# Refining a nanobody against a phage helix-turn-helix protein

The target is a helix-turn-helix domain protein from unclassified Caudoviricetes.

Target sequence: MKQMKPYGLVDRNIILNKNLSLEAKGIYGILMSLDGTDFELDEICECVSEGKEVVEKALNELVNHGFISFEK

Starting nanobody, numbered sequentially along its chain: QVQLQESGGGLVQPGGSLRLSCAASGSISSFASVGWYRQDPGKGRELVALIVLSREPKYAGSVKGRFTISRDNAKNTVYLEMSSLKPEDTAVYYCNARRVSITPDASEFWGQGTQVTVSS

A model of the two together, with the target as the first chain:
């Protein structure tokens, strides 16, 4: 583990958004806690106990609200 | 950095078939999207086929029913099966892949392209 503080910063407009599921907010927190800005799907999945389908559903919510990107 | 390499292009008669391959230096299952684009000289690249996450593939209207995108995660390869080829399908075909990003501009990777020529 790098010598970083044990916490990260989250955007209140995302984490308090009532239109996002708990799963989407959890994945968002994971993305803000991982190093860098661009992530492989496998490294995101390794941070949760749920299956890939749950992760993909959460990612779809985040992209549909414009909070992340992975398609054009 | 991920490297993508296309192969399988060539010269084919109208009505013929080709299979394009795109080999990745990293795990292809790690990308949020993979796809094929094509470009005529002097024009922009246009989407041909796209797989996003585990969704059903999307196709340009002009290729629906004739082209099939697939991926083989074990071989780290994305395919484009092309059939009933027409002169209008003549183009350079590019493989594309994208990661998940918390910025507006997702990391995307392009191959160098493979030429497909459909002529009598």

All structures and binding outcomes here are computed predictions, not laboratory measurements.

## Step 1: L53I and A106P

Problem: The nanobody's Leu53, in CDR2, rests against target Glu56 and Phe70, while Ala106, in CDR3, only grazes target Asp38 and Ser69. What do L53I and A106P do together?

Solution: The pair is predicted to stabilize the complex, and both replacements are kept. Ile53 also reaches target Leu41 and Leu59, and its backbone hydrogen-bonds to Asn60. Pro106 lies against target Glu71 and Lys72. Better hydrophobic packing or a stiffer loop could be responsible, but their effects cannot be separated.

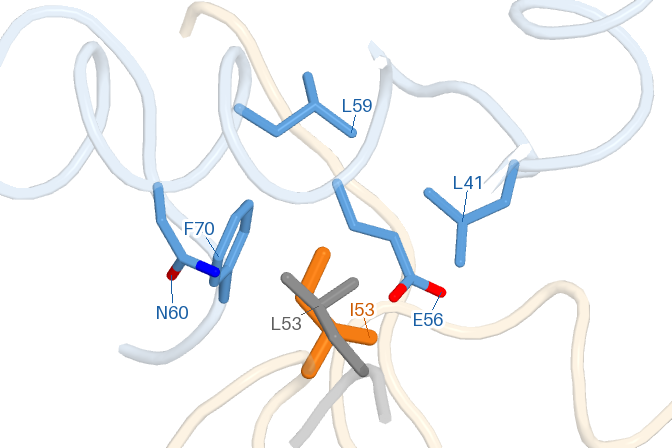
L53I beside target Leu41, Glu56, Leu59, Asn60 and Phe70, with the old side chain gray, the new one orange and target residues blue. Dashes in these pictures mark polar contacts in a single prediction; the text goes by what most predictions agree on, which may be fewer bonds.

## Step 2: R99Y

Problem: Arg99, in CDR3, touches target Asp38 and Phe39 and forms a salt bridge with Glu40. How does R99Y compare?

Solution: Computed binding is about the same, so Arg99 stays. Tyr99 gives up the salt bridge but lies against target Phe39 and Glu40, suggesting that a large ring can compensate for the charge.

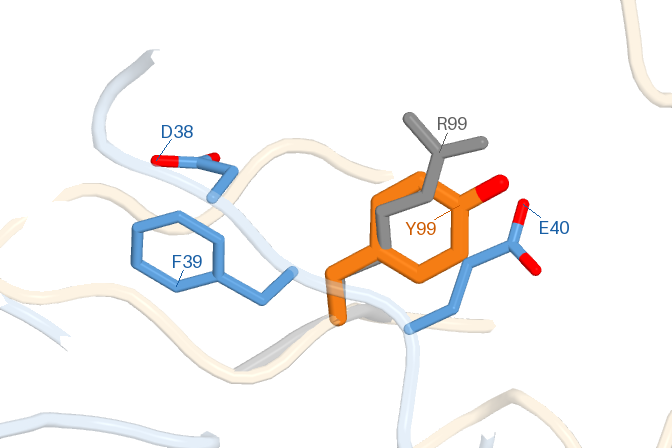
R99Y near target Asp38, Phe39 and Glu40.

## Step 3: R99G and S107T

Problem: Like Arg99, CDR3's Ser107 touches target Asp38, and it hydrogen-bonds there through both backbone and side chain. What happens with R99G and S107T?

Solution: Computed binding goes down, and neither is kept. Thr107 preserves serine's contacts, whereas Gly99 loses the salt bridge and hardly meets the target. The missing side chain at 99 is the likelier cause, though it is not tested alone.

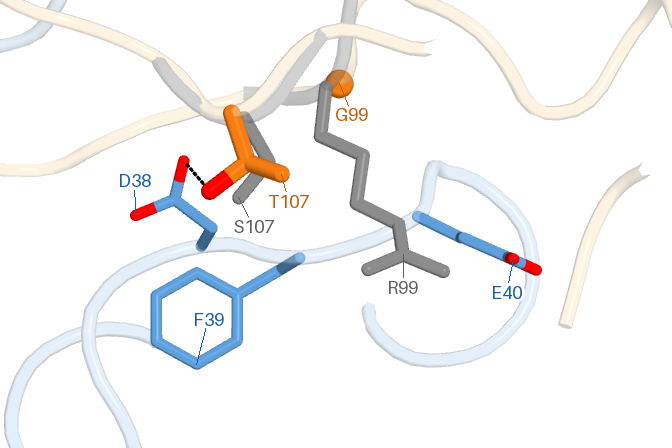
R99G and S107T with target Asp38, Phe39 and Glu40.

## Step 4: P106E

Problem: Pro106 sits against target Glu71 and Lys72. What is the effect of P106E?

Solution: It is predicted to be very harmful and is discarded. The model cannot place this variant reliably, so its contacts are unknown. Glutamate may be repelled by target Glu71, or the loop may miss proline's rigidity.

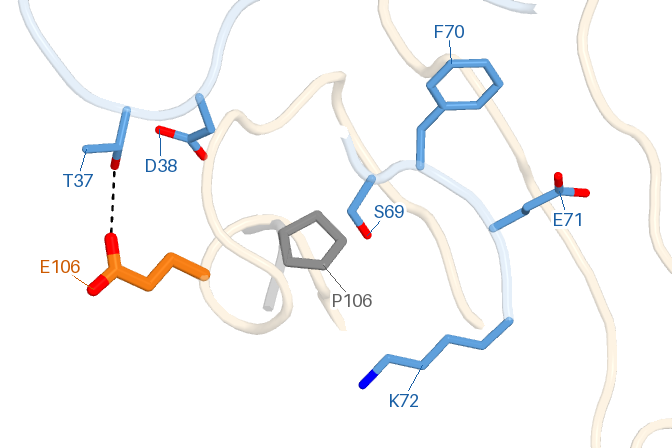
P106E near target Ser69, Phe70, Glu71 and Lys72.

## Step 5: V100L

Problem: Val100, in CDR3, nestles among target Ile44, Leu59 and Phe70 and makes a backbone hydrogen bond with Phe39. How does V100L fare?

Solution: Computed binding falls sharply, and Val100 remains. No dependable bound structure emerges. Leucine is also hydrophobic, but it is longer and branches farther from the backbone, so it probably fits this pocket poorly.

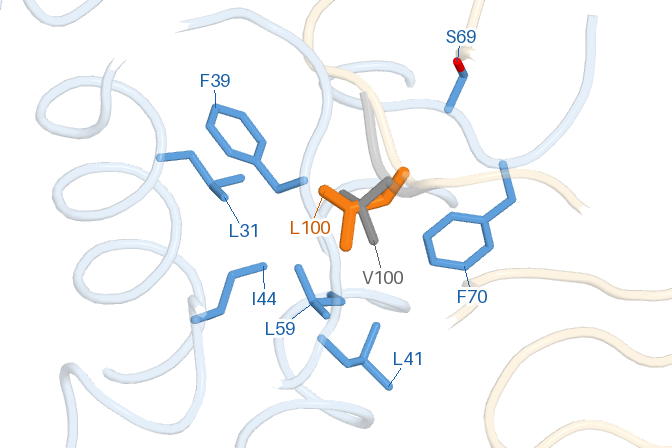
V100L among target Phe39, Ile44, Leu59 and Phe70.

## Step 6: R55P and R98S

Problem: Arg55, in CDR2, hydrogen-bonds to target Asn60 and Asn64, and Arg98, in CDR3, leans on target Glu71. What follows from R55P and R98S?

Solution: The pair is predicted to be harmless but no improvement, and is set aside. Pro55 has no consistent contact, Ser98 just brushes target Phe70, and neighboring CDR2 residues lose contacts. Neither arginine seems essential, although a gain at one position could mask a loss at the other.

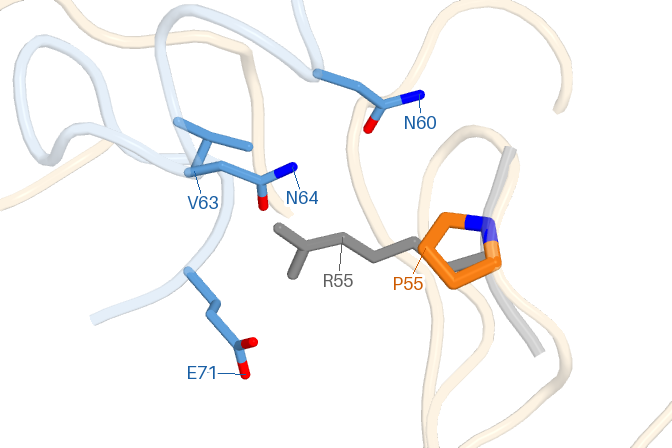
R55P near target Asn60, Val63, Asn64 and Glu71.

## Step 7: P104Q and S107H

Problem: Pro104, in CDR3, skims target Ser69, Glu71 and Lys72, while Ser107 hydrogen-bonds to target Asp38. Do P104Q and S107H make a difference?

Solution: Predicted binding hardly moves, and the best design so far stands. Gln104 hydrogen-bonds to the backbone of target Gly66. His107 loses the side-chain bond to Asp38 but retains the backbone bond and packing. These changes may cancel, or each may matter little.

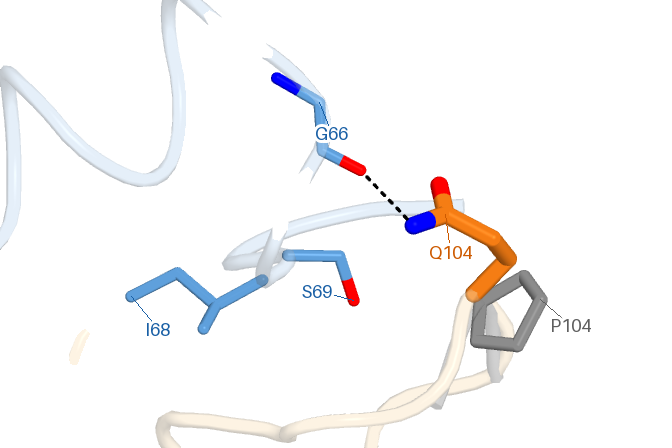
P104Q near target Gly66, Ile68 and Ser69.

## Step 8: L50F and R55H

Problem: In CDR2, Leu50 scarcely reaches target Glu71, and Arg55 bonds to target Asn60 and Asn64. How does the complex respond to L50F and R55H?

Solution: The pair is predicted to destabilize it and is dropped. Phe50 now presses on Glu71, and the nanobody's Lys58 loses its salt bridge to that residue. His55 contacts Asn60 but not Asn64. Since step 6 tolerates losing Arg55's bonds, crowding by Phe50 is plausible, though unproven.

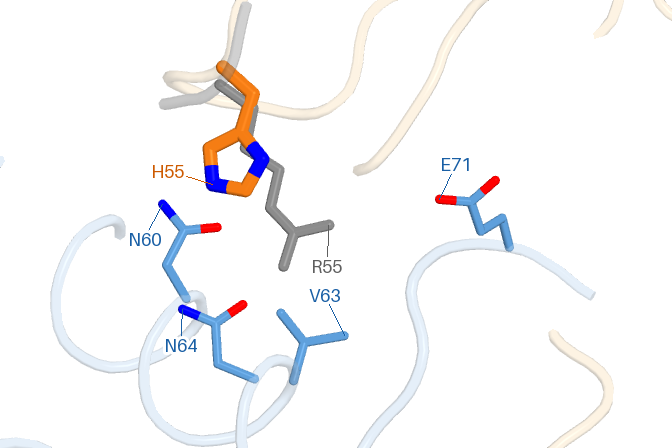
R55H near target Asn60, Val63, Asn64 and Glu71.

## Step 9: S33P

Problem: Ser33, in CDR1, hydrogen-bonds to the backbone of target Phe70. What does S33P do?

Solution: Computed binding drops steeply, and the binding geometry becomes uncertain. Proline has no hydroxyl to make that bond and may also distort the nanobody's backbone. Ser33 is retained.

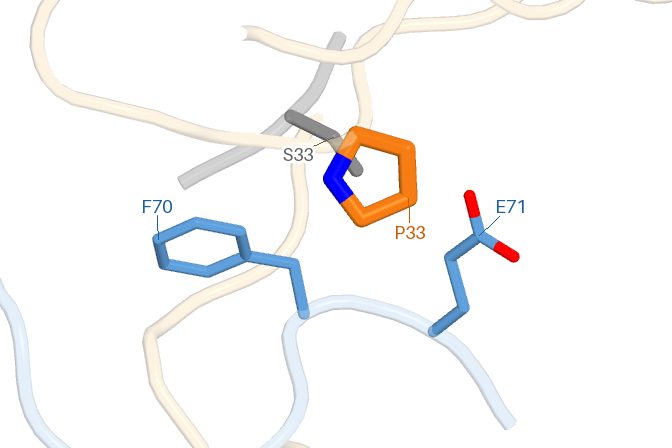
S33P beside target Phe70 and Glu71.

## Step 10: T103Y

Problem: Thr103, in CDR3, rests on target Thr37, and its backbone hydrogen-bonds to target Ser69. What comes of T103Y?

Solution: The replacement is predicted to be harmful and is not kept. Tyr103 makes the same contacts, so these do not explain the result. The nanobody's Lys58 and Arg98 both lose contact with target Glu71, perhaps because the ring shifts the fit.

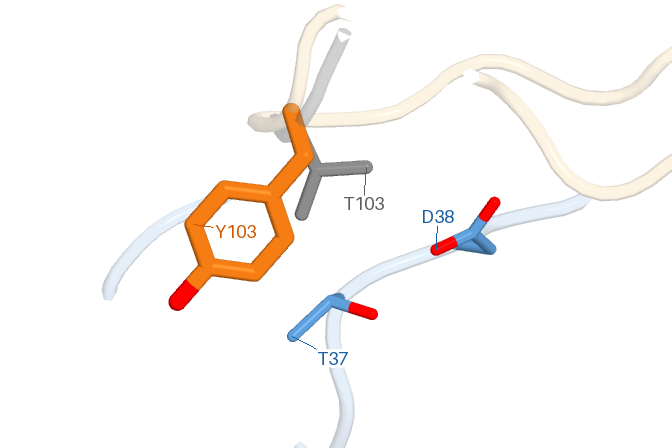
T103Y beside target Thr37 and Asp38.

## Step 11: S54G

Problem: Ser54, in CDR2, hydrogen-bonds to Glu56 on a target helix. How does S54G affect the complex?

Solution: Computed binding goes up, and Gly54 joins the best design so far. Glycine makes only faint contact with target Glu56 and Asn60, and some contacts elsewhere vanish, including the salt bridge from the nanobody's Lys58. The contacts do not explain the gain; glycine may let the CDR2 turn adopt a less strained shape.

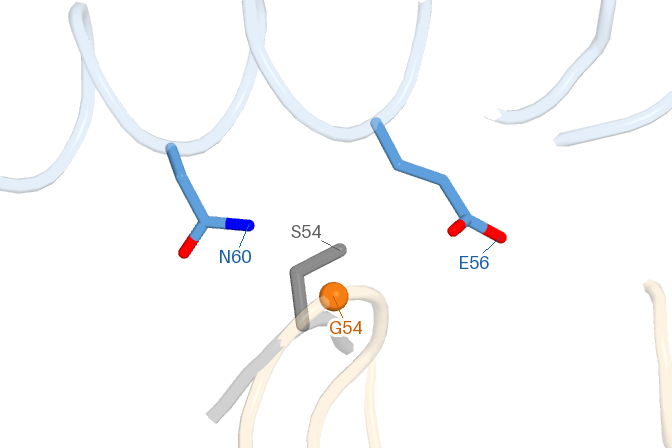
S54G near target Glu56 and Asn60.

## Step 12: V52W and S107R

Problem: Val52, in CDR2, touches target Phe70, and Ser107 bonds to target Asp38. What is the result of V52W and S107R?

Solution: Together they are predicted to destabilize the complex, so both are dropped. Trp52 contacts target Phe70 and Glu71. Arg107 loses the side-chain hydrogen bond and forms no salt bridge with Asp38. Either residue could be too bulky, and the contacts do not say which.

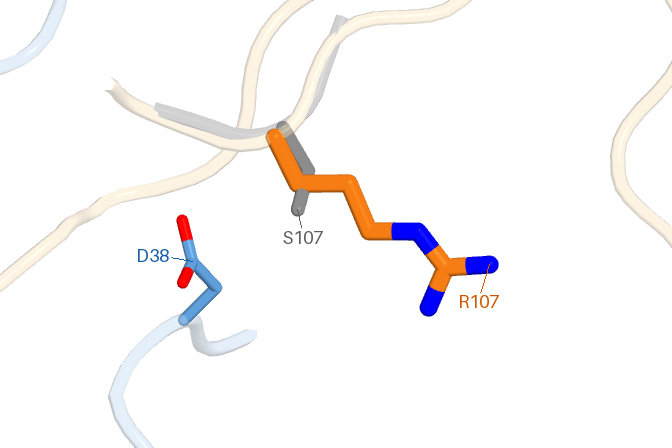
S107R beside target Asp38.

## Step 13: R98I

Problem: Arg98 lies against target Glu71, next to the positively charged Lys72. What changes with R98I?

Solution: This replacement is predicted to be helpful and is carried forward. Ile98 spreads across target Phe70, Glu71 and Lys72, and the nanobody's Ile53 regains a contact with target Leu59 lost in step 11. Nonpolar packing probably matters beyond simply removing a charge, since Ser98, alongside R55P, brings no gain in step 6.

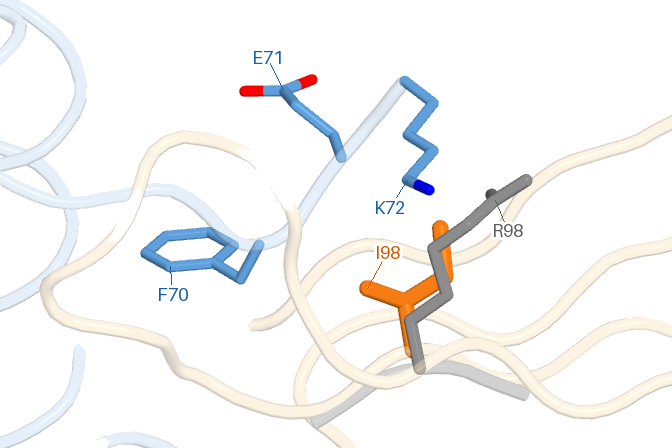
R98I against target Phe70, Glu71 and Lys72.

## Step 14: I53R

Problem: Ile53 contacts target Leu41, Glu56, Leu59 and Phe70, with a backbone hydrogen bond to Asn60. How does I53R fare here?

Solution: It is predicted to destabilize the complex severely, and Ile53 stays. The model settles on no trustworthy arrangement. Although target Glu56 offers an opposite charge, the patch is mostly hydrophobic, and burying a long, charged side chain there is probably costly.

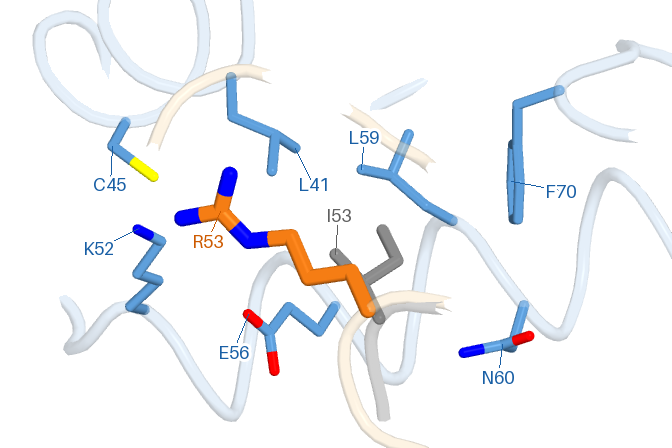
I53R laid onto the earlier design's pose, near target Leu41, Glu56, Leu59 and Phe70.

## Step 15: S30G and I53A

Problem: Ser30, in CDR1, touches target Glu40 and pairs its backbone with target Leu41, which Ile53 also contacts. What happens with S30G and I53A?

Solution: Computed binding goes down, and the pair is discarded. Both backbone hydrogen bonds survive, but Gly30 leaves Glu40, and Ala53 no longer reaches target Leu41, Leu59 or Phe70. The emptied hydrophobic patch is a likely cause, though Gly30 may contribute.

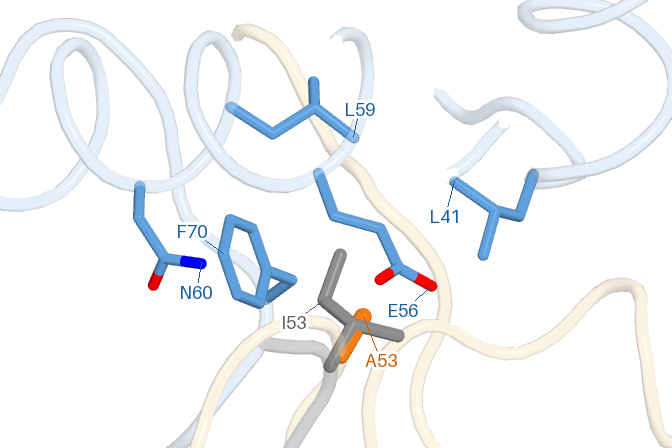
I53A with target Leu41, Glu56, Leu59, Asn60 and Phe70.

## Step 16: V100G

Problem: Val100 bonds to the backbone of target Phe39 and sits among Ile44, Leu59 and Phe70. What is the effect of V100G?

Solution: The predicted loss of binding is large, so valine remains. Gly100 holds the backbone bond but loses the side-chain packing, and the nanobody's Ser30 and Ile53 both lose contact with target Leu41. Taken with V100L, this suggests a pocket that needs filling but has little spare room.

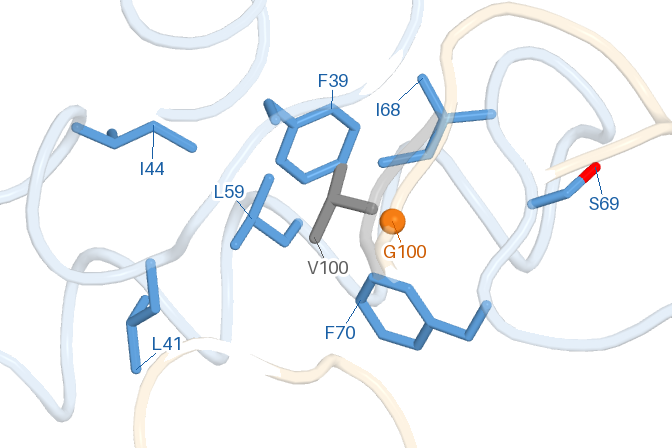
V100G among target Phe39, Leu41, Ile44, Leu59 and Phe70.

## Step 17: R99N and S107Y

Problem: Arg99 lies along target Phe39 and Glu40, forming a salt bridge with the latter, while Ser107 engages target Asp38. How do R99N and S107Y compare?

Solution: The pair is predicted to be very harmful and is left behind. Asn99 retains the packing without the salt bridge, and Tyr107 keeps only its backbone bond to Asp38. The nanobody's Ile102 and Pro106 also lose contacts. Since R99Y is tolerated, lost charge alone is an unlikely explanation, and a wider disturbance of CDR3 seems more probable.

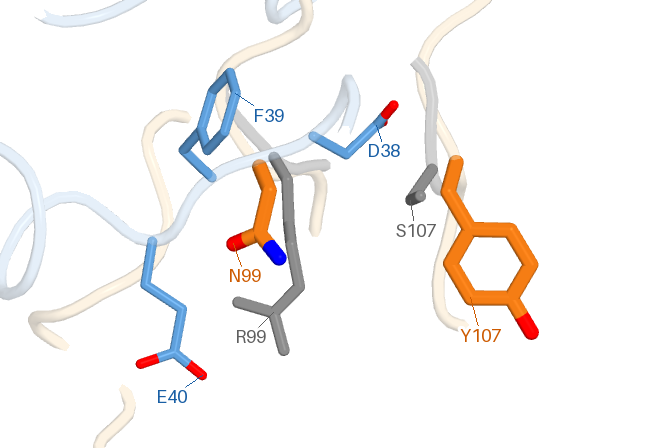
R99N and S107Y with target Asp38, Phe39 and Glu40.

## Step 18: S30K

Problem: Ser30 rests on target Glu40 and makes a backbone hydrogen bond with Leu41. What does S30K do?

Solution: Computed binding declines, and Ser30 is retained. Lys30 keeps those contacts and adds a salt bridge to Glu40, but the nanobody's Arg99 no longer packs against that residue. The lysine and arginine may compete for the same glutamate.

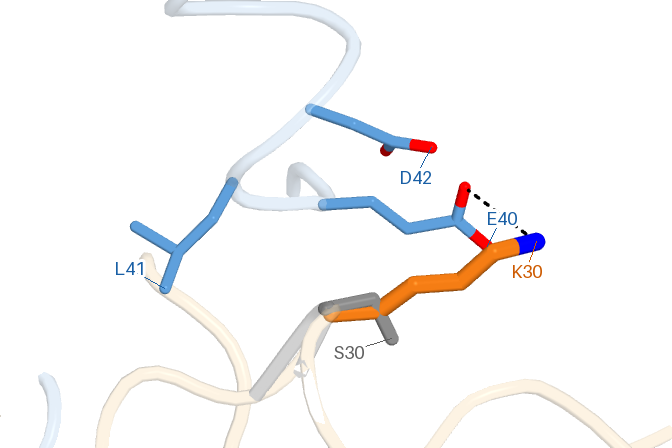
S30K near target Glu40, Leu41 and Asp42.

## The resulting design

The best design overall comes from step 13 and carries L53I, S54G, R98I and A106P. It is predicted to bind far better than the starting nanobody, with a confidently modelled interface.

Final sequence: QVQLQESGGGLVQPGGSLRLSCAASGSISSFASVGWYRQDPGKGRELVALIVIGREPKYAGSVKGRFTISRDNAKNTVYLEMSSLKPEDTAVYYCNAIRVSITPDPSEFWGQGTQVTVSS

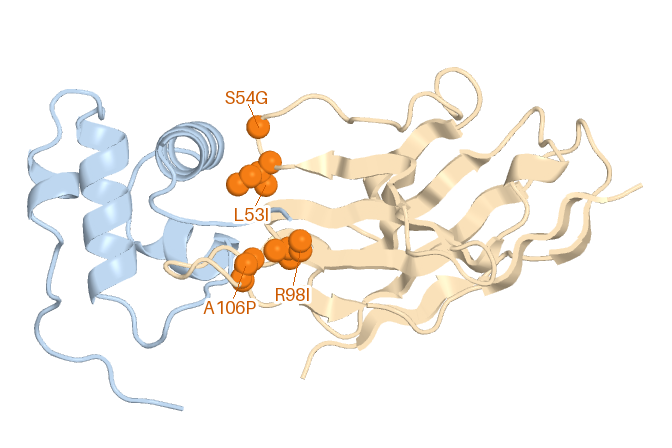
The final complex, with the target pale blue, the nanobody pale orange and side chains that differ from the start as orange spheres.

## What this target wants from a binder

The predictions favor closely fitted hydrophobic side chains around target Leu41, Ile44, Leu59 and Phe70. On the nanobody, that means valine at 100, where both leucine and glycine fare badly, and isoleucine at 53, where arginine is especially costly. Isoleucine at 98 covers target Phe70 through Lys72, and Ile102, never varied, contacts target Leu31, Met32 and Phe39.

Hydrogen bonds frame this core. The backbone of nanobody residues 100 to 103 bonds to target Thr37, Phe39 and Ser69, while Ser30 pairs with target Leu41 and Ser33 with target Phe70. Around these, the predictions favor glycine at 54, a large side chain such as arginine or tyrosine at 99, and proline over glutamate at 106. Serine is a safe choice at 107, although histidine is tolerated alongside P104Q.

The predictions argue against proline at 33, tyrosine at 103 and lysine at 30. An extra polar contact is no guarantee of improvement on this surface: computed binding falls when Lys30 adds a salt bridge and rises when Gly54 gives up a hydrogen bond.